Target, a bacterial nucleotidyltransferase family protein: MSSDISEKTLVALAKALRAAKLDAIVIGNCASMLNGAPVTTQDIDLLIRDTRPNRRKLVRFADEIGGSVPMPVSGLSKVEWIEGRLAVPVEIHYDRISGGLTFSSVRSRAQIVAVGDEKLRVAALVDVIRSKQAAGRPKDRAVLPILRDTLAVKKRLEEGM

Starting design, a 70-residue minibinder: EEEFEEEEINPELETPEQKKARYIRKLKHLKEAYLKLKEYYKNNPDPDAKELLEILEDVYADLLAEYKAI

Predicted structure:
């Protein structure tokens, strides 16, 4: 089975988030793709607040996608992932992403994107670019030109309308 | 091509019997995860595992109450 993210996978993700009532923001390359960038990804990255209620909702979310409840690992990272019936793993990021971006700030600029009859809250492309620039990994640097071009095109279409 | 994979059910069209069956699977999956984590905790009594055990207990109780209300 291909590791690319399909509309069916995105619909299943949205349904699981709604059923769990988990306020999550799609970030990373999945967010890039949903902003119209010609990129692919092999996982789904979600940003949430690290609160006890959200930890409960995360357990319900994992159950909705048929995934494993996250097992404790060393305290070296706040990133967790959930494997399940979605075609790709889901990685959970708590509170912040690179570039000094908090959940609240990312949420304030996030957009609602329709996927089938469902919806997803998706990080704005400017925030995805900022986060990748700050992280500075080779794979992040490689996609930045494409993301910046996508952003420029989006701005021109908005201005010419 | 996938055959006989788990059926995608529109929640708006789900029958009470289908909902009950779905909740039974949820409760079973959660209990299995709880028991595995409890065994892990016996050998690795770290605070994150303890917190997760408590969260799993709370979610299990919530799901059971929802099941009983169907």
């Amino acid at each position: 089975m291909s590791s690319d993210i399909s509309e069916k996978t995105l619909v299943a993700l949205a349904k699981a988030l709604r059923a769990a009532k988990l306020d999550a923001i799609v970030i990373g390359n999945c967010a890039s793709m949903l902003n119209g960038a010609p990129v692919t990804t092999q996982d789904i990255d979600l940003l949430i607040r690290d609160t006890r209620p959200n930890r409960r909702k995360l357990v319900r979310f994992a159950d909705e996608i048929g995934g494993s409840v996250p097992m404790p690992v060393s305290g070296l990272s706040k990133v967790e992932w959930i494997e399940g019936r979605l075609a790709v793993p889901v990685e959970i990021h708590y509170d912040r992403i690179s570039g000094g971006l908090t959940f609240s700030s990312v949420r304030s600029r996030a957009q609602i994107v329709a996927v089938g009859d469902e919806k997803l809250r998706v990080a704005a492309l400017v925030d995805v670019i900022r986060s990748k620039q700050a992280a500075g990994r080779p794979k992040d640097r490689a996609v930045l030109p494409i993301l910046r071009d996508t952003l420029a095109v989006k701005k021109r279409l908005e201005e010419g309308m | 091509e996938e055959e006989f994979e788990e059926e995608e059910i529109n929640p708006e069209l789900e029958t009470p019997e289908q909902k009950k069956a779905r909740y039974i699977r949820k409760l079973k999956h959660l209990k299995e995860a709880y028991l595995k984590l409890k065994e892990y905790y016996k050998n690795n009594p770290d605070p994150d595992a303890k917190e997760l055990l408590e969260i799993l207990e709370d979610v299990y109780a919530d799901l059971l109450a929802e099941y009983k209300a169907i």

The target site centres on a helix bearing Arg52, Arg55, Arg56 and Arg60, with hydrophobic Val59 among them and acidic Asp63 and Glu64 beyond. The following loop presents Val69, Met71 and Pro72. The binder starts with helices 2 and 3 against this surface and helix 1 reaching target Arg85. All structures and binding changes here are computed from predicted interfaces, not measured.

## Design 1

E6F + Y23F gives weaker computed binding than the start. Binder Glu6 pairs with target Arg85, while binder Tyr23 grazes target Arg60. Phenylalanine cannot keep that salt bridge, a plausible cost, but the variant cannot be placed reliably enough to tell.

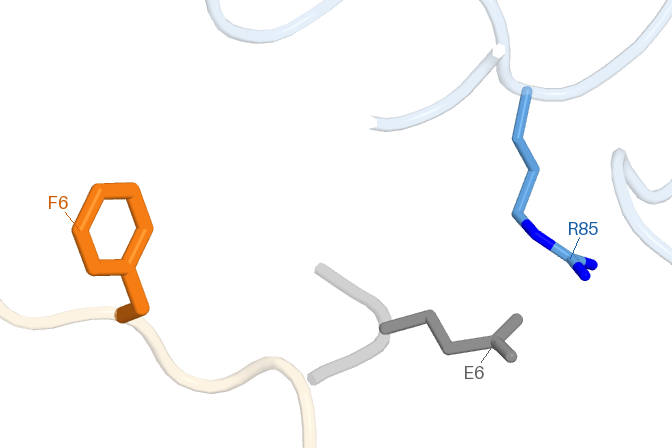
E6F near target Arg85, overlaid on the earlier pose, with the old side chain gray, the new orange and target residues blue. Throughout, dashed lines are the polar contacts of just the one model drawn; the discussion ignores those that don't recur across predictions.

## Design 2

Y23D + K26R + L52V seems to diminish predicted affinity sharply. In the start, binder Lys26 pairs with target Asp63 and Glu64, and binder Leu52 rests on target Val69. The variant's placement is too uncertain to explain the loss, and the start remains the current lead.

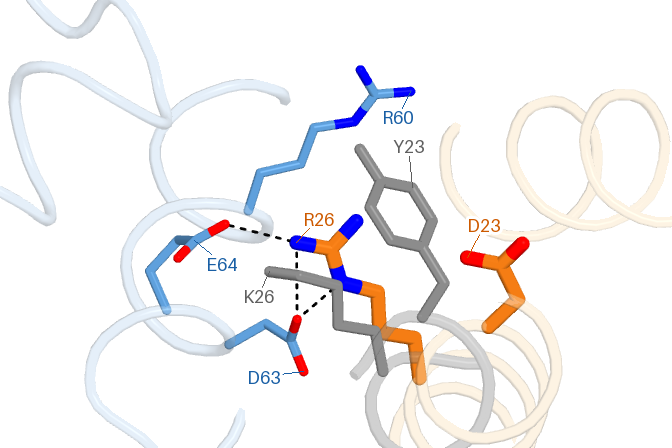
K26R and Y23D beside target Arg60, Asp63 and Glu64.

## Design 3

With A33H + L37V + D58E, modelled engagement of the target intensifies greatly. Where alanine only touches target Val69, binder His33 also hydrogen-bonds to its backbone and reaches target Ser68. Binder Val37 keeps target Met71 but gives up Pro72, and the longer Glu58 retains salt bridges to target Arg52 and Arg56. The histidine may contribute, though its effect is not isolated. All three mutations enter the current lead.

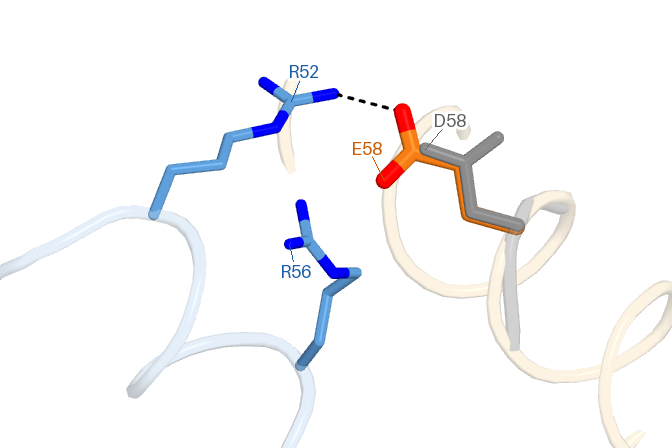
D58E with target Arg52 and Arg56.

## Design 4

Per the model, E3W + H33T + V59Y probably lowers affinity substantially. Binder Thr33 loses target Ser68 and the backbone bond to Val69. Binder Tyr59 gains a hydrogen bond to target Asp63, but the pose shifts, perhaps to accommodate the ring. Binder position 3 makes no lasting contact either way.

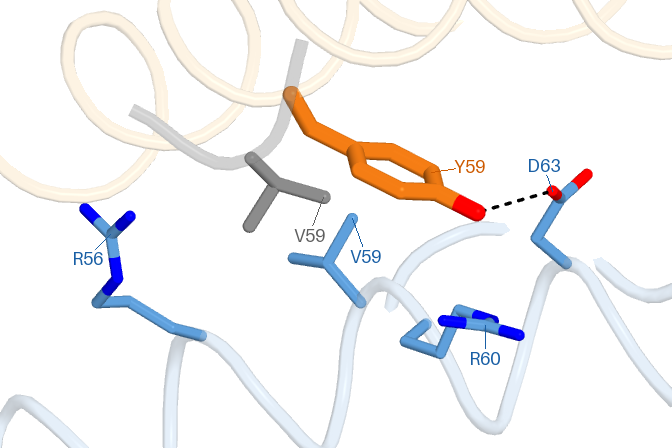
V59Y among target Arg56, Val59, Arg60 and Asp63.

## Design 5

Under H29A + H33W + D46L, binding is expected to be about the same. Binder Ala29 forfeits hydrogen bonds to target Asp63 and Ser68. In a shifted pose, binder Trp33 trades its backbone bond for broader packing over target Val59, Ala62, Ser68 and Val69, which may compensate. Binder Leu46 finds no partner.

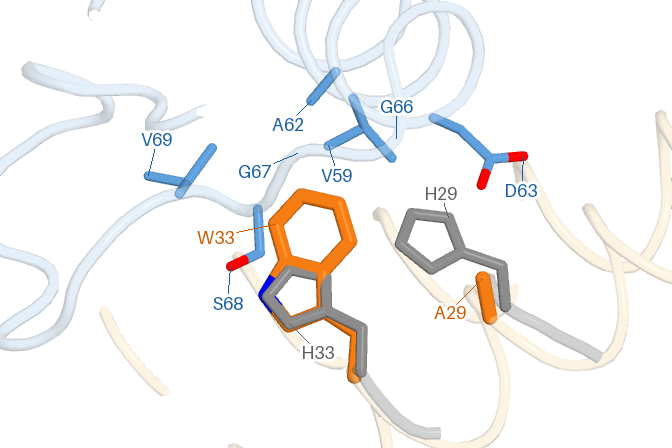
H33W and H29A near target Val59, Ala62, Asp63, Ser68 and Val69.

## Design 6

The computed result for F4M + H29G + L30E is weaker binding. Binder Gly29 loses target Asp63, Gly67 and Ser68, with no new packing in exchange, and glycine may also loosen helix 2. Binder position 30 still only brushes target Val59, and position 4 stays unengaged.

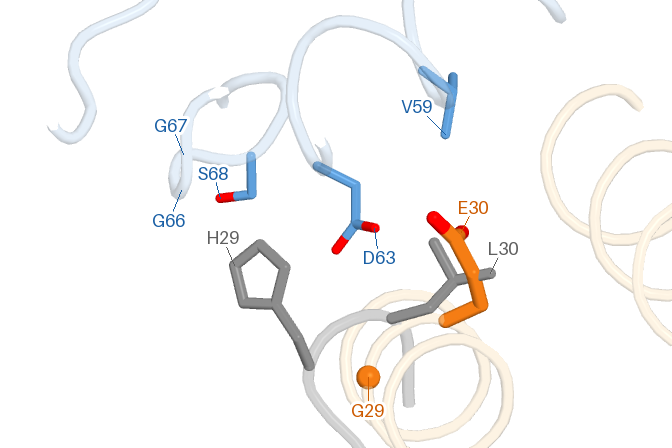
H29G and L30E near target Val59, Asp63, Gly67 and Ser68.

## Design 7

E3W + D48Q + L52M seems to leave predicted affinity intact. In binder helix 3, Gln48 loosens contact with target Pro72, while Met52 moves from that proline to target Val69. One hydrophobic contact may substitute for another. Binder Trp3 again finds no steady partner.

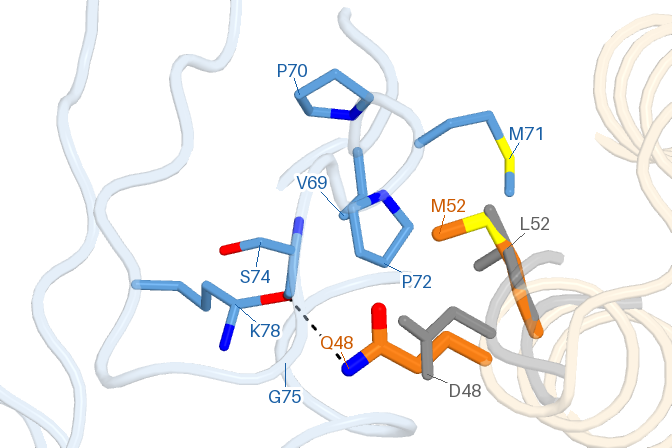
L52M and D48Q along the target loop around Val69 and Pro72.

## Design 8

With E1Q + E51H, modelled engagement persists essentially unchanged. Binder His51 replaces a salt bridge to target Arg52 with a hydrogen bond, suggesting that a neutral polar partner suffices here. The binder's first residue remains free.

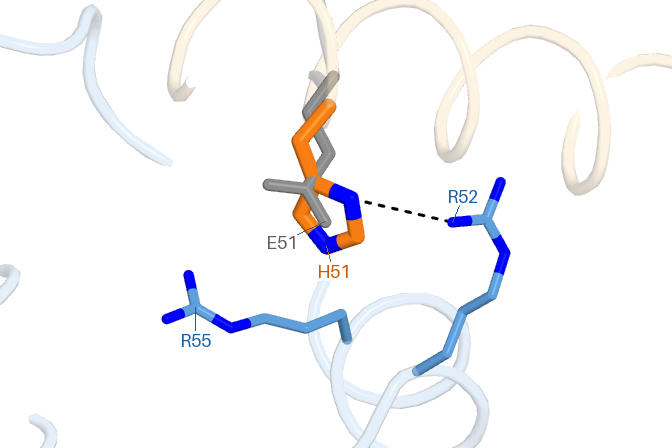
E51H beside target Arg52 and Arg55.

## Design 9

According to the model, F4N + E6A + E58V probably lowers affinity a great deal. Neither helix 1 position has a steady contact before or after. Binder Val58 still touches target Arg56 but loses the salt bridges to it and Arg52, and the pose moves. The missing charge is the likeliest cause.

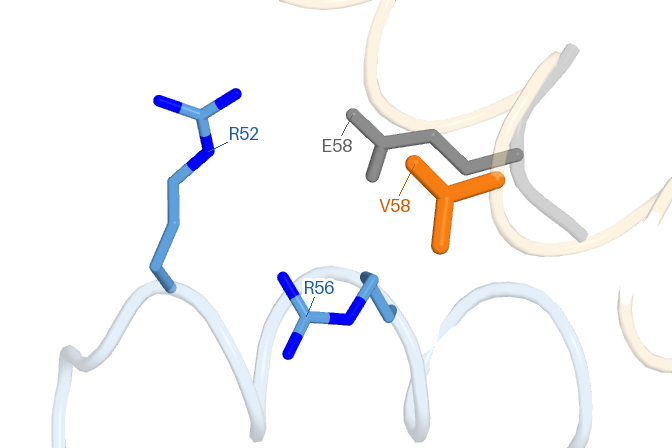
E58V facing target Arg52 and Arg56.

## Design 10

Under K26R + D46H + D48E, interaction is predicted to be favoured. Binder loop position 46, previously unengaged, now lies against target Pro72, Val73 and Ser74, hydrogen-bonding to the serine's backbone. Binder Glu48 moves from target Pro72 to Ser77. Binder Arg26 keeps the bridges to target Asp63 and Glu64, although it nears positively charged Arg60, and binder Asp62 gains a bridge to target Arg56. The added loop contacts plausibly help, and this design becomes the current lead.

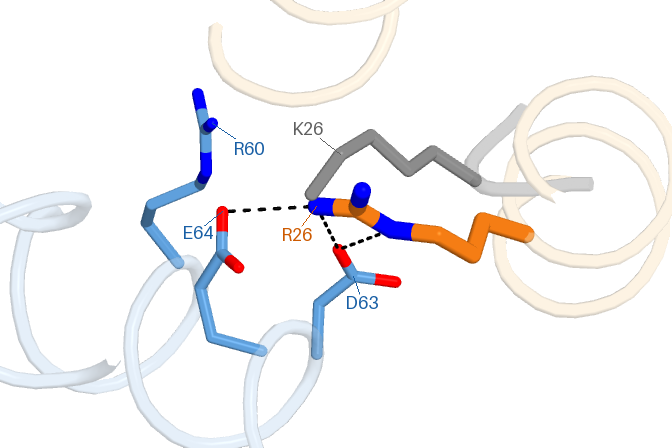
K26R with target Arg60, Asp63 and Glu64.

## Design 11

Computed binding for E48T + A49G + E51R is much weaker. Binder Glu51 pairs with target Arg52 and Arg55, whereas arginine holds neither, probably because like charges repel. The pose shifts, binder Thr48 exchanges target Ser77 for Pro72, and binder Gly49 may destabilise helix 3.

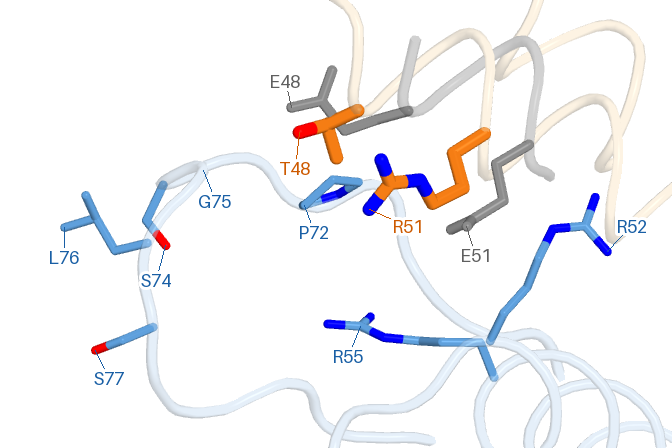
E48T and E51R near target Arg52, Arg55, Pro72 and Ser77.

## Design 12

H33R + Y40F appears to preserve predicted affinity. Binder Arg33 retains target Ser68 and the backbone bond to Val69. Binder Phe40 loses the hydroxyl's bond to the backbone of target Pro72 but covers Met71, Pro72 and now Val73, suggesting that the ring matters more than the hydroxyl.

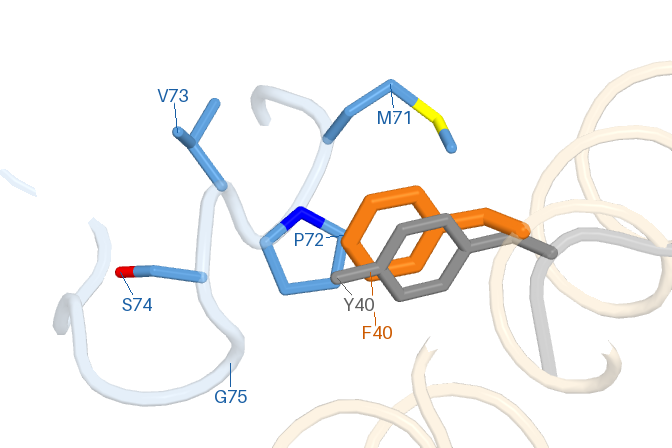
Y40F against target Met71, Pro72 and Val73.

## Design 13

With E48S + A49Y + L56R, modelled engagement wanes markedly. Binder Tyr49 and Arg56 gain backbone hydrogen bonds to target Pro72 and Val69 respectively. However, binder Ser48 releases target Ser77, and binder His33, Tyr40 and His46 all lose some loop packing. The larger side chains may displace better contacts, and the arginine puts a charge against hydrophobic target Val59.

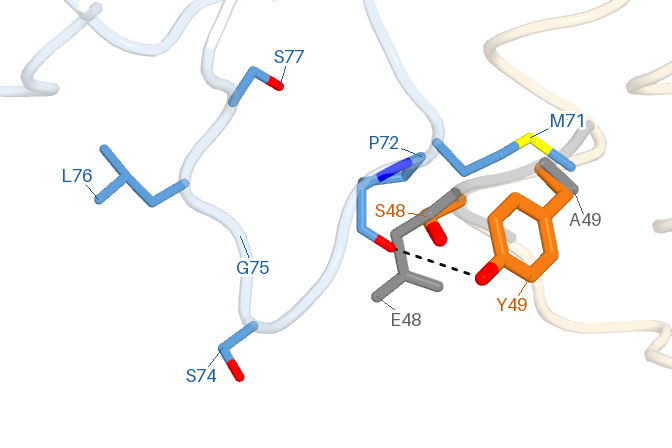
A49Y and E48S near target Met71, Pro72 and Ser77.

## Design 14

Per the model, E8D + E54R + D62N probably cuts affinity steeply. Binder Arg54 brings positive charge near target Arg52, and binder Asn62 drops the bridge to target Arg56. Both plausibly spoil the charge match, while binder position 8 stays out of contact.

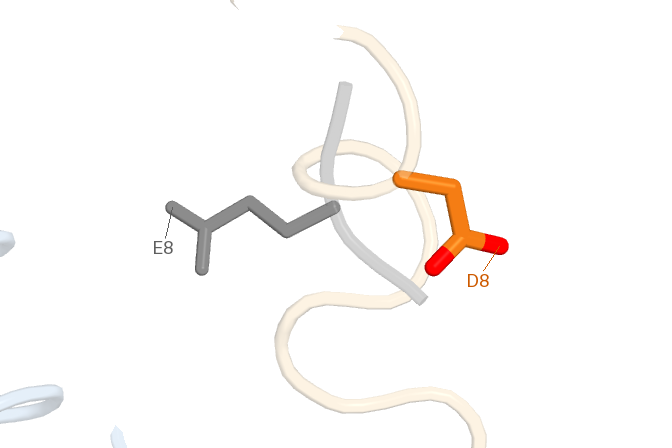
E8D, with the old binder overlaid on the new pose and no target residue close enough to draw.

## Design 15

Under R26Y + D62Q + E66Q, interaction is expected to be strongly disfavoured. Binder Tyr26 swaps its salt bridges for a hydrogen bond to target Glu64, and the glutamines merely skim target Arg56 and Arg60, where the acids form bridges. The pose shifts too. Neutral groups seem poor substitutes for this set of charges.

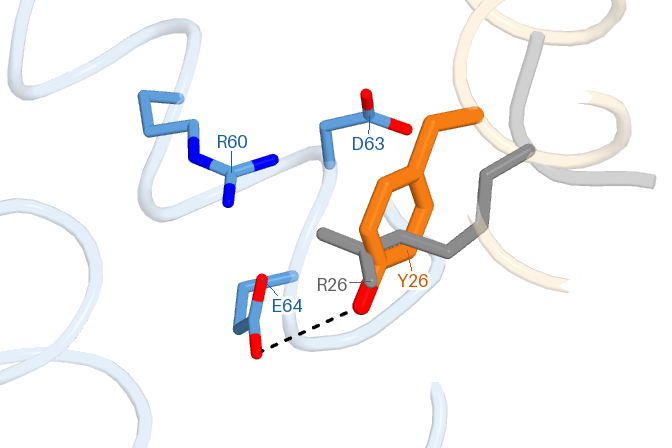
R26Y beside target Arg60, Asp63 and Glu64.

## Design 16

For E48F + L52Y, computed binding is roughly unaltered. Binder Phe48 moves from target Ser77 to Ser74, and binder Tyr52 leaves target Pro72 while adding a backbone bond to Val69. Losses elsewhere, including the bridge from binder Glu51 to target Arg52, may cancel any benefit.

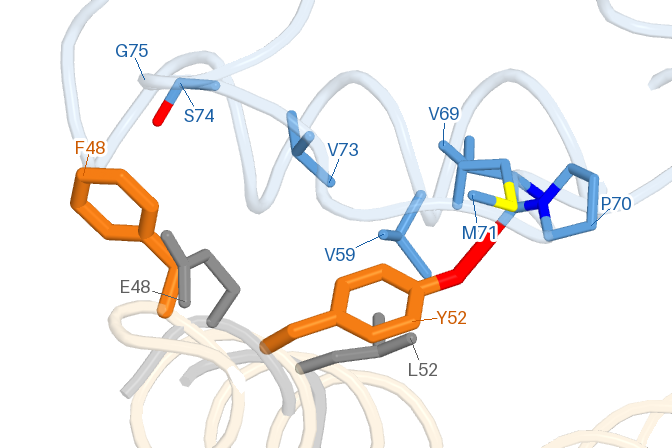
L52Y and E48F near target Val69, Met71 and Ser74.

## Design 17

R26Y + Y40L + H46V seems to reduce predicted affinity. Binder Tyr26 again lacks the salt bridges. Binder Leu40 keeps only target Met71, and binder Val46 scarcely reaches the loop, so both lose their backbone hydrogen bonds in a shifted pose. Any of these losses could contribute.

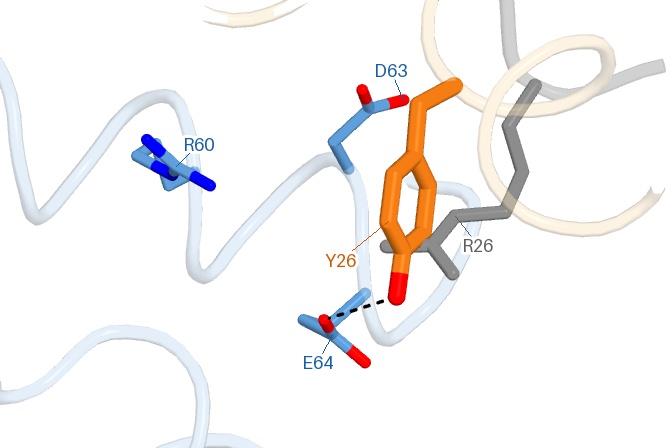
R26Y in this design, with target Arg60, Asp63 and Glu64.

## Design 18

With E1S + E8M, modelled engagement strengthens. Neither original glutamate holds the target steadily. Binder Ser1 now forms a backbone-to-backbone hydrogen bond with target Arg85, and binder Met8 settles on target Ala12 and Ala16, a nonpolar patch suited to methionine. Binder Phe4 also gains target Ile65 and Gly66, suggesting that helix 1 docks more fully. Both mutations are kept.

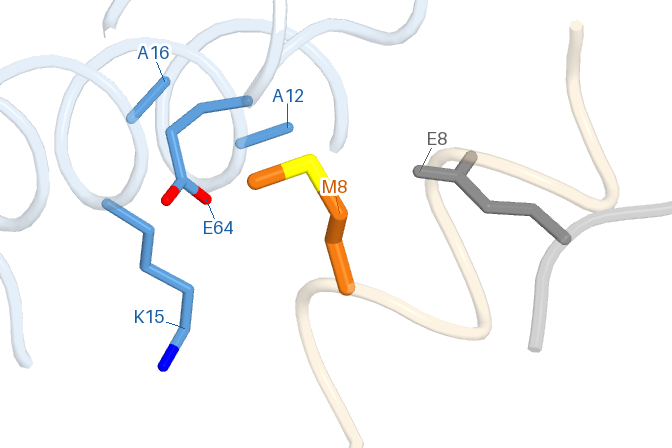
E8M near target Ala12, Lys15 and Ala16, with the old binder overlaid on the new pose.

## What the predictions favour

Design 18 is the best overall: SEEFEEEMINPELETPEQKKARYIRRLKHLKEHYLKVKEYYKNNPHPEAKELLEILEEVYADLLAEYKAI

It carries E1S + E8M + K26R + A33H + L37V + D46H + D48E + D58E, has a confidently modelled interface and is predicted to bind far better than the start.

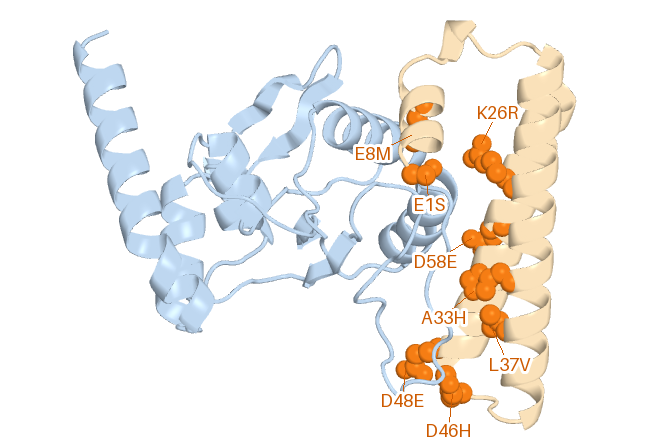
The final complex, with the target pale blue, the binder pale orange and side chains that differ from the start as orange spheres.

The predictions favour an acidic face on binder helix 3, with Glu51, Glu58, Asp62 and Glu66 meeting the target's arginines around hydrophobic binder Ile55, Val59 and Leu63. Binder position 26 suits a positive charge opposite target Asp63 and Glu64. Along the target loop, the binder does well with a large residue at 33 (histidine, with tryptophan or arginine tolerated), an aromatic ring at 40 and histidine at 46, while 48 and 52 allow some variety. A hydrophobic residue at binder position 8 appears to extend the interface.

Designs fare worse when they put arginine at binder position 51, 54 or 56, remove the acids at 58, 62 or 66, put tyrosine at 26, 49 or 59, or introduce glycine into helix 2 or 3. Because the mutations come in groups, each single-position preference remains an inference.